Nanobody variants against the transcriptional repressor TraM

The target, TraM: MELEDANVTKKVELRPLIGLTRGLPPTDLETITIDAIRTHRRLVEKADELFQALPETYKTGQACGGPQHIRYIEASIEMHAQMSALNTLYSILGFIPKVVVN

The starting nanobody (VHH): EVQLVESGGGVVQPGGSLRLSCAASGFTFSFYIMSWVRQAPGKGPEWVSSIMADGDWTLYADSVKGRFTISRDNSKNTLYLQMNSLRPEDTALYYCARDYHGQVVGTVDVSSQGTLVTVSS

The predicted pose of the binder on its target:
Amino acid sequence: MELEDANVTKKVELRPLIGLTRGLPPTDLETITIDAIRTHRRLVEKADELFQALPETYKTGQACGGPQHIRYIEASIEMHAQMSALNTLYSILGFIPKVVVN
Amino acid sequence: EVQLVESGGGVVQPGGSLRLSCAASGFTFSFYIMSWVRQAPGKGPEWVSSIMADGDWTLYADSVKGRFTISRDNSKNTLYLQMNSLRPEDTALYYCARDYHGQVVGTVDVSSQGTLVTVSS
Repeated sequence: MELEDANVTKKVELRPLIGLTRGLPPTDLETITIDAIRTHRRLVEKADELFQALPETYKTGQACGGPQHIRYIEASIEMHAQMSALNTLYSILGFIPKVVVN
Repeated sequence: EVQLVESGGGVVQPGGSLRLSCAASGFTFSFYIMSWVRQAPGKGPEWVSSIMADGDWTLYADSVKGRFTISRDNSKNTLYLQMNSLRPEDTALYYCARDYHGQVVGTVDVSSQGTLVTVSS
């Protein structure tokens, strides 16, 4: 198990976010983080929808490639990248802000 | 069809421990934040704990901090709640749900049966 990555890959990167958010009032940082949370939910739903639409052989890893598979991979990249940004924002903020849904 | 099936509830004395499980199907479990919510008799739902998709972040209600541990095994599509130092006020129907980054209680994506936990001497 990698020392830094079992559960800490999120620490490796996103130092630009630290600099980008330096000096923001806490309420503005909360707003940015809440918007990022909402975006992440949409990206999860998109990636899940695209994964579920793949032929079964793609879901089991027996097949790969092609436009449909590429669309899913791109959605998955966006979803994971957004989660990495959120992990960094949570670390800067020091808590996970409350988001009211529905 | 999205399904969440809870198990592991039972009757336990104060100070005891239980481990709840939630088996998920019909969606890509590893993509979603998951939560435990409980409902005591005659009360509204109370958020208990949430865990991020990769398990990096966990959140707990103040009433359970230090006593409960949420975890997940994405390879088994299963969510867990280890409950230690149980108190009578933990008596409730416990159910799991898909959630929005913790602390949100309400209509989350589930029709869930729940598993009953009774803590009594």

The site on TraM combines a helical surface, including I37, R41, V44, D48, M79, M83, N87 and Y90, with a loop running from I96 to V101. All structures and binding effects described here are computed, and none is measured. Numbering is sequential along each chain and follows no antibody scheme. Every replacement is made in the binder, and each variant is built on and compared with the incumbent, the best design so far.

What follows from W57A with T107N, when W57 hydrogen-bonds to target N87 and lies against Y90 and I96, and T107 has no steady contact? Predicted binding is reduced. The variant cannot be placed reliably on TraM, so the loss of the large indole ring is only a possible cause.

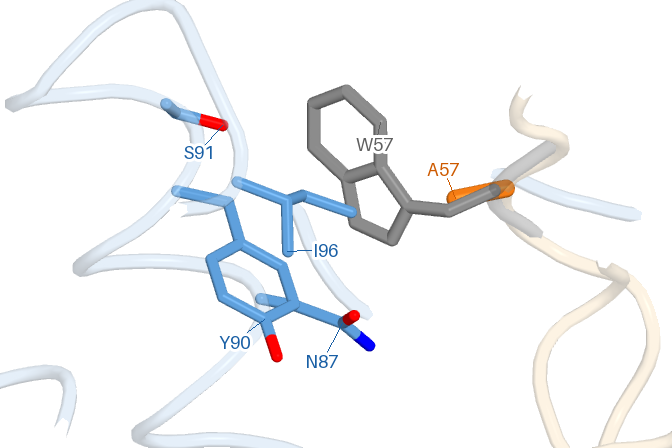
W57A is overlaid on the earlier pose near target N87, Y90 and I96, with the old side chain gray, the new one orange and target residues blue. Dashes in these pictures mark polar contacts in a single prediction; the text goes by what most predictions agree on, which may be fewer bonds.

Binder F27 grazes target D48 and Q52, while Y32 rests on V44 and D48 and hydrogen-bonds to the latter. How do F27M and Y32R fare together? The variant scores below the incumbent. Its pose is uncertain, and although losing the tyrosine's contacts could matter, neither replacement is tested alone.

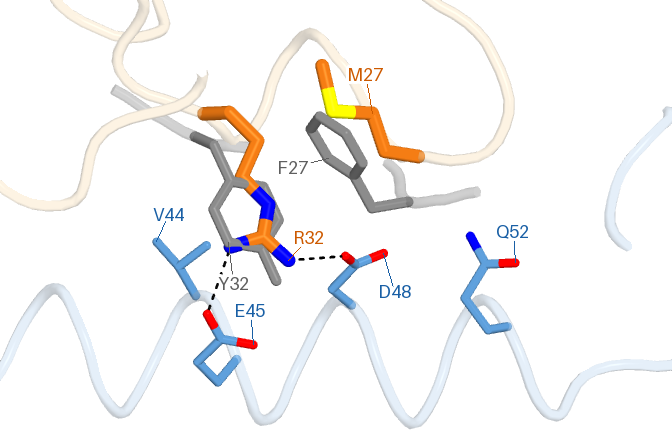
Y32R and F27M appear with target V44, E45, D48 and Q52.

What does M52Q do, given that the methionine only brushes target M83, Y90 and I96? Predicted binding is improved, and this variant becomes the incumbent. Binder Q52 lightly touches target M83 and N87. A polar amide may suit the neighborhood of N87, but such faint contacts do not establish the reason.

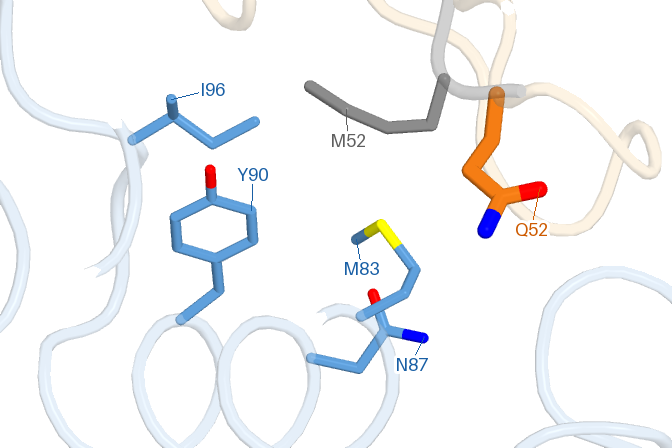
M52Q is shown beside target M83, N87, Y90 and I96.

Binder Y32 engages target V44 and D48, and T107 now leans on V101. Where does Y32N with T107F rank? It ranks far lower. N32 merely skims target V44, and F107 hardly reaches V101. Asparagine is probably too short to reproduce the tyrosine's bond to D48, though either replacement could contribute.

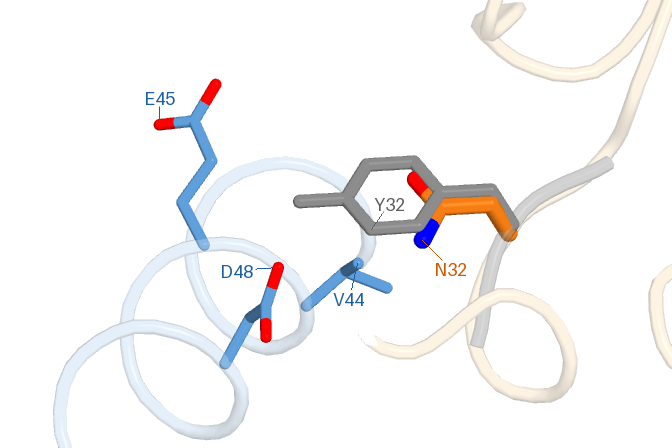
Y32N is drawn with target V44, E45 and D48.

Binder H101 sits against target I37, H40 and M83 and hydrogen-bonds to H40 and Y90. What is the effect of H101F? The modelled interaction gets weaker. F101 contacts target I96 instead. Phenylalanine has no ring nitrogens for hydrogen bonding, and in this incumbent it apparently finds too little packing to compensate.

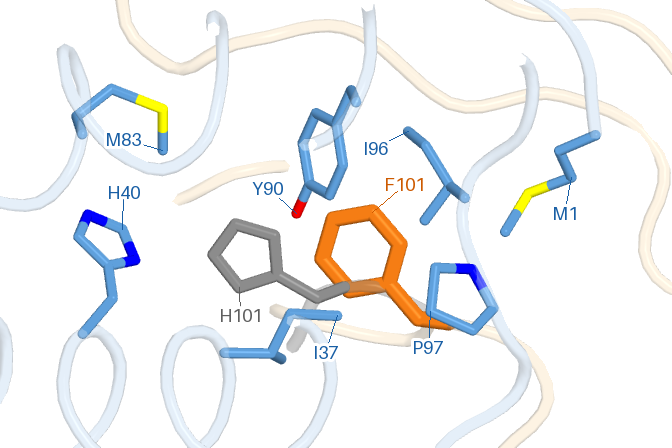
H101F is seen among target I37, H40, M83, Y90 and I96.

How does Y100I with H101Y compare, when Y100 lies along target R41 and H101 contacts I37, H40, M83 and Y90? Predicted affinity is lower. I100 scarcely meets target R41, while Y101 rests on I37 and R41 without the histidine's hydrogen bonds. Both the thinner packing at binder position 100 and the missing bonds may count.

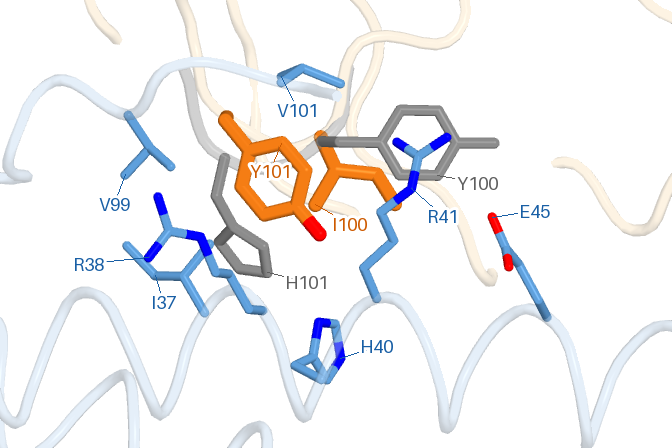
Y100I and H101Y are shown near target I37, H40 and R41.

Binder G106 makes only glancing contact with target V101. What happens with G106E? The variant scores above the incumbent and takes its place. E106 itself still only grazes V101, but the pose shifts. Binder H101 trades its bond to target Y90 for one to the P97 backbone and gains contact with V99, while binder Q103 bonds to the I96 backbone. The benefit seems indirect, arising from closer engagement of the target loop.

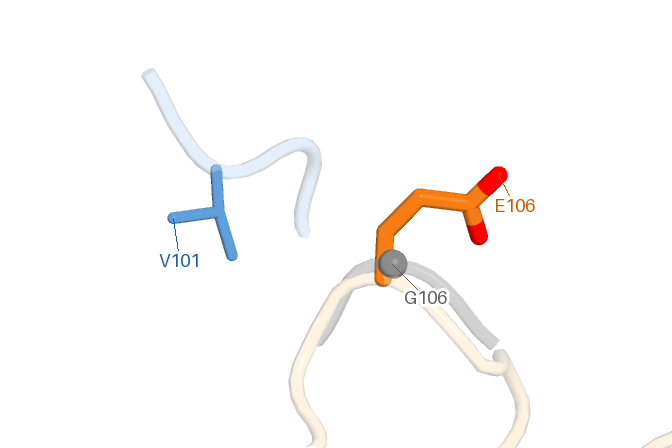
G106E appears next to target V101.

What does Y100R bring, where the tyrosine now touches target R41 and V101? Predicted binding is reduced. R100 keeps just a trace of contact with V101. Binder H101 lets go of target P97 and V99 and regains Y90, while binder T28 and W57 pick up F51 and M83, respectively. An aromatic ring plausibly suits the area around target R41 better than another positive charge does.

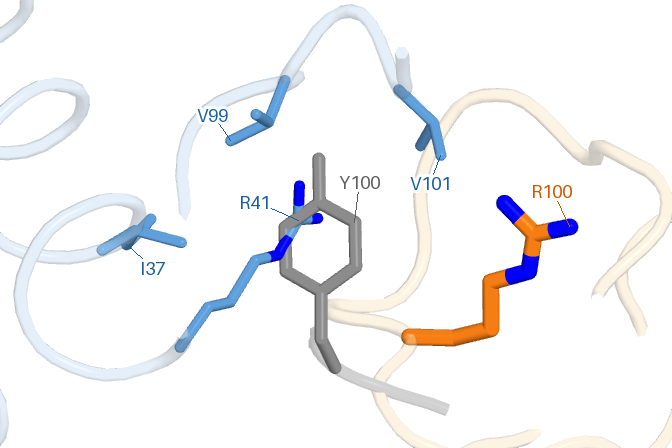
Y100R is drawn beside target I37, R41, V99 and V101.

Binder W57 rests on target I96, T58 has no steady partner, and Q103 bonds to the I96 backbone and lies against K98. How do W57L, T58I and Q103Y fare together? The modelled interaction gets much weaker. L57 only brushes target N87, I58 finds no partner, and Y103 keeps K98 but lacks the backbone bond. Other contacts rearrange, but losing both links to I96 is a likely contributor.

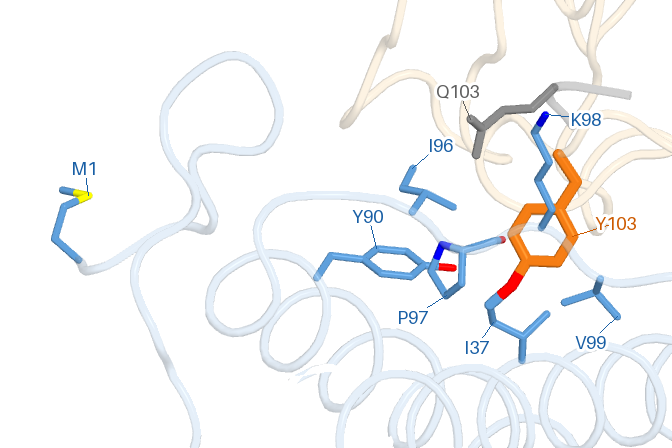
Q103Y is shown with target I96, P97, K98 and V99.

Binder T28 hydrogen-bonds to target D48 and Q52, F31 nestles among A47, D48, Y72 and M79, and L59 touches I96. What comes of T28I, F31T and L59K? Predicted affinity is far lower, and no dependable pose emerges. Removing a hydroxyl, an aromatic ring and a hydrophobic contact together may be too disruptive, but their shares cannot be separated.

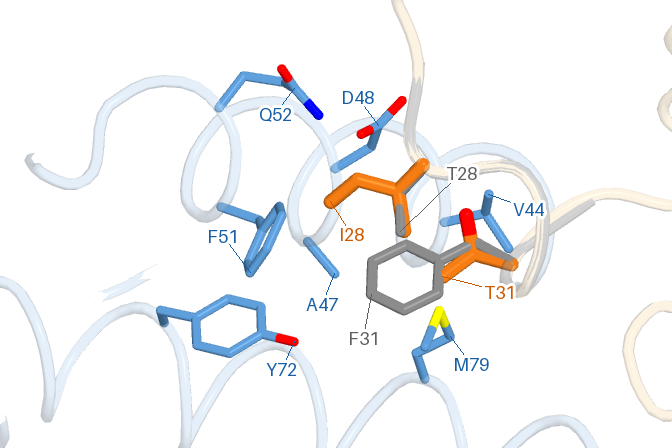
F31T and T28I are overlaid on the earlier pose near target A47, D48, Q52, Y72 and M79.

What about T28H, T58R and H101D, when T28 bonds to target D48 and Q52, T58 lacks a partner, and H101 contacts I37, V99 and the P97 backbone? The variant ranks far lower. In a shifted pose, H28 meets target F51 and keeps its backbone bond to D48 but makes neither side-chain bond, and R58 grazes A6. D101 retains target I37, forms a salt bridge with R41 and gains a backbone hydrogen bond with Y90, while binder Y100 leaves V101 for V44 and E45. The new contacts apparently fail to offset the losses.

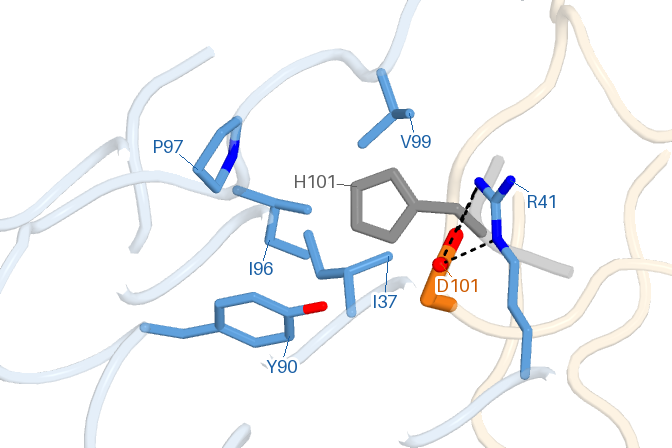
H101D is seen with target I37, R41, Y90, P97 and V99.

Binder W57 lies against target I96 in the incumbent. What does W57A do alone? Predicted binding is greatly reduced. A57 has no steady contact with TraM, which suggests that the tryptophan's broad hydrophobic surface supplies packing that a methyl group cannot.

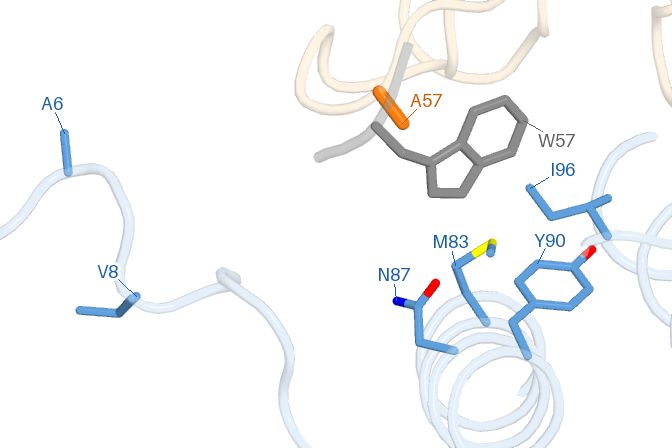
W57A appears near target M83, N87, Y90 and I96.

How does Y100R fare alongside V104S, given that Y100 contacts target R41 and V101 and V104 skims K98 and V99? The pair scores below the incumbent. R100 keeps both of the tyrosine's partners this time, and S104 still brushes K98. The contacts explain little, though repulsion from target R41 remains plausible.

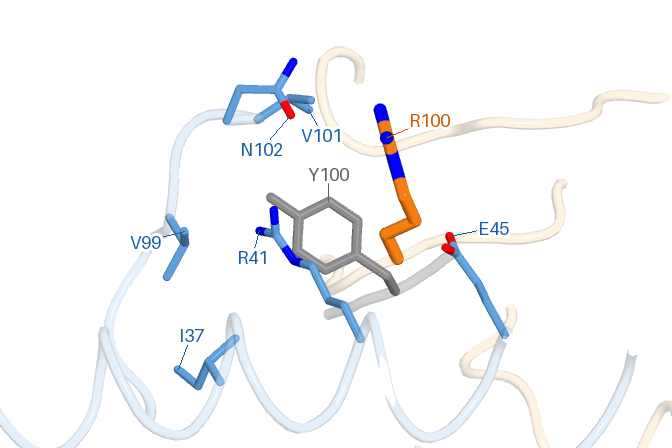
Y100R is shown among target R41, E45, V99 and V101.

Binder F31 fits against target A47, D48, Y72 and M79, and D56 just reaches N87. What results from F31W with D56R? The modelled interaction gets much weaker. W31 touches the same residues and R56 settles against N87, so the contacts do not account for the drop. A bulkier ring or the reversed charge could be responsible.

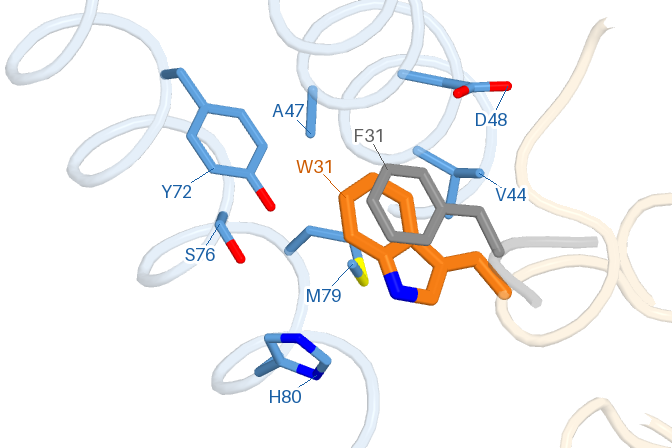
F31W is drawn with target A47, D48, Y72 and M79.

Where does E106V rank, when the glutamate has only faint contact with target V101? It ranks lower. V106 grazes target V101 and N102, and the pose shifts. Binder H101 returns to target H40 and Y90, giving up P97 and V99, and binder Y100 loses V101. This supports the inference that glutamate favors a pose engaging the target loop.

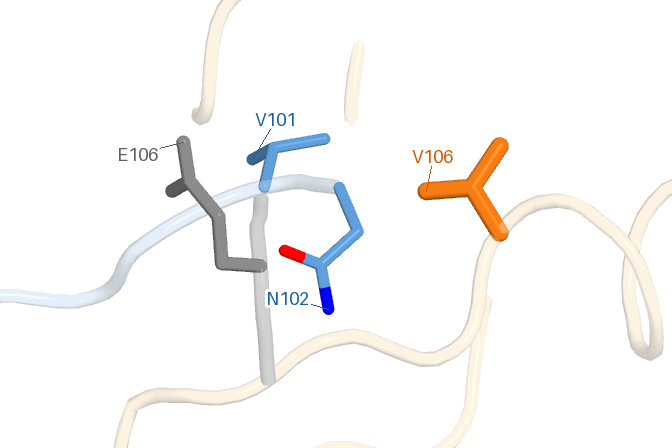
E106V is shown near target V101 and N102, with the old binder overlaid on the new pose.

Binder D56 brushes target N87, Q103 holds the I96 backbone and touches K98, and T107 skims V99 and V101. What do D56Y, Q103G and T107N do together? Predicted affinity is higher, and all three pass into the new incumbent. Y56 lies against target V8, T9, K11 and N87 and bonds to the T9 backbone. N107 bonds to the backbone of target V99 and V101, while G103 hardly touches K98. The added ring and amide may outweigh the lost glutamine, though no replacement is isolated.

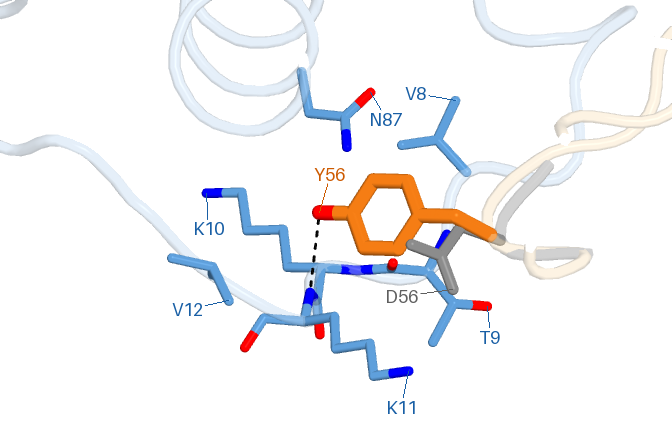
D56Y appears beside target V8, T9, K11 and N87.

Binder H101 now rests on target I37 and Y90 and bonds to the P97 backbone, while G103 grazes K98. What is the effect of H101F with G103Q? The modelled interaction gets stronger, making this variant the incumbent. The pose shifts, and F101 packs among target I37, R38, R41, V99, V100 and V101. Q103 bonds to the backbone of target I96 and P97 and lies against K98, and binder D54 gains M83 and N87. Since H101F alone ranks lower in an earlier incumbent, either its value depends on its surroundings or the restored glutamine carries the gain.

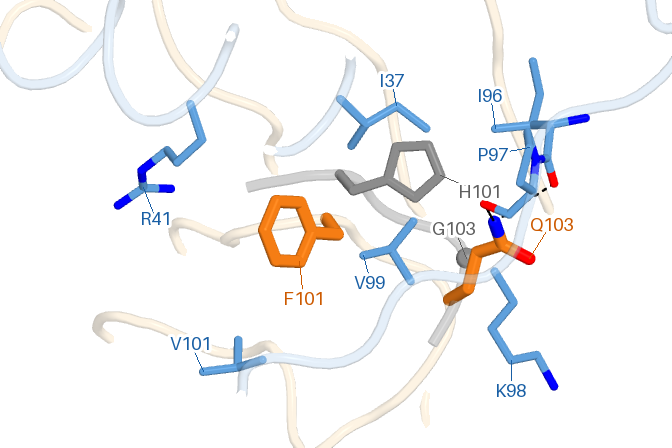
H101F and G103Q are drawn with target I37, R41, I96, P97, K98, V99 and V101.

In this pose, binder Q52 touches target M83 and bonds to N87, Y56 engages N87 and Y90, and N107 bonds to the backbone of V99 and V101. How do Q52D, Y56D and N107T fare? Predicted binding is sharply reduced. As the pose shifts, D52 forms a salt bridge with target K11, but D56 only brushes K11 and T107 only brushes V101. Binder D54 and L59 also lose contacts. The salt bridge seems a poor exchange for the lost packing and hydrogen bonds.

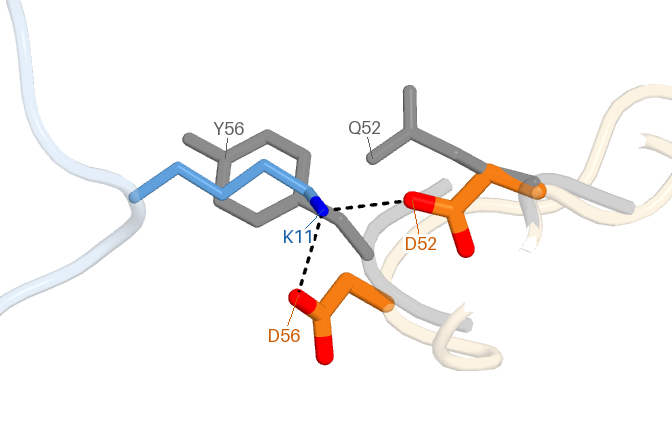
Y56D and Q52D are shown near target K11, with the old binder overlaid on the new pose.

What does Y32N do alone, when the tyrosine lies against target R41, V44 and D48 and hydrogen-bonds to D48? The variant scores far below the incumbent. N32 bonds to target R41 but loses V44 and D48. Binder D54 and Y56 also shed contacts, despite gains at F31 and W57. This position appears to need tyrosine's reach and ring surface, which a short polar side chain lacks.

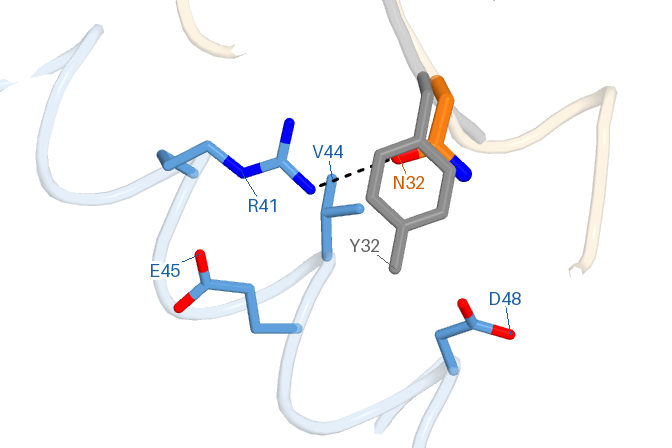
Y32N is seen with target R41, V44, E45 and D48.

The best design overall carries M52Q, D56Y, H101F, G106E and T107N, and its predicted binding is greatly improved over the start. Its sequence is: EVQLVESGGGVVQPGGSLRLSCAASGFTFSFYIMSWVRQAPGKGPEWVSSIQADGYWTLYADSVKGRFTISRDNSKNTLYLQMNSLRPEDTALYYCARDYFGQVVENVDVSSQGTLVTVSS

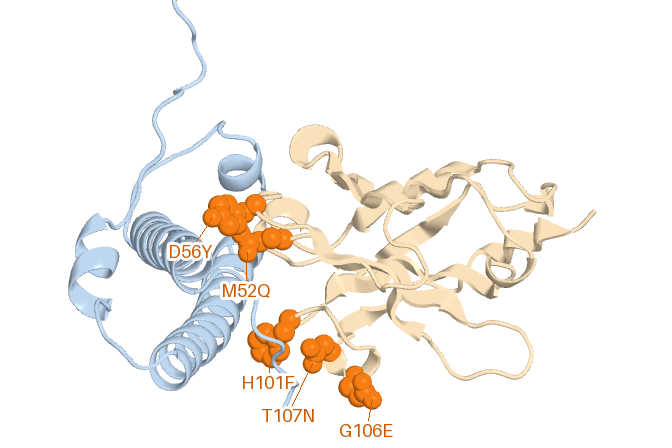
The whole final complex shows TraM in pale blue and the binder in pale orange, with side chains that differ from the start as orange spheres.

The predictions favor a binder that covers TraM's helices with aromatic rings and hydrogen-bonds to the backbone of its loop. The clearest single-replacement evidence supports binder Y32, against target V44 and D48, and binder W57, against I96. A small hydroxyl side chain at binder position 28 and phenylalanine at 31 complete the patch around target D48, although they are tested only in combinations. Around target M83 and N87, the favored binder has glutamine at 52 and, less certainly, tyrosine at 56.

Along the target loop, the predictions favor the amides of binder Q103 and N107 as partners for the backbone, again on evidence from combined replacements, and glutamate at 106, which appears to act through the pose. Near target R41 they favor binder Y100, with binder D109 supplying an untested salt bridge. Phenylalanine at binder position 101 is favored only in a setting where it packs against both helix and loop. The changes to avoid are shrinking binder Y32 or W57, placing arginine at position 100, and giving up packing and hydrogen bonds in exchange for a new salt bridge.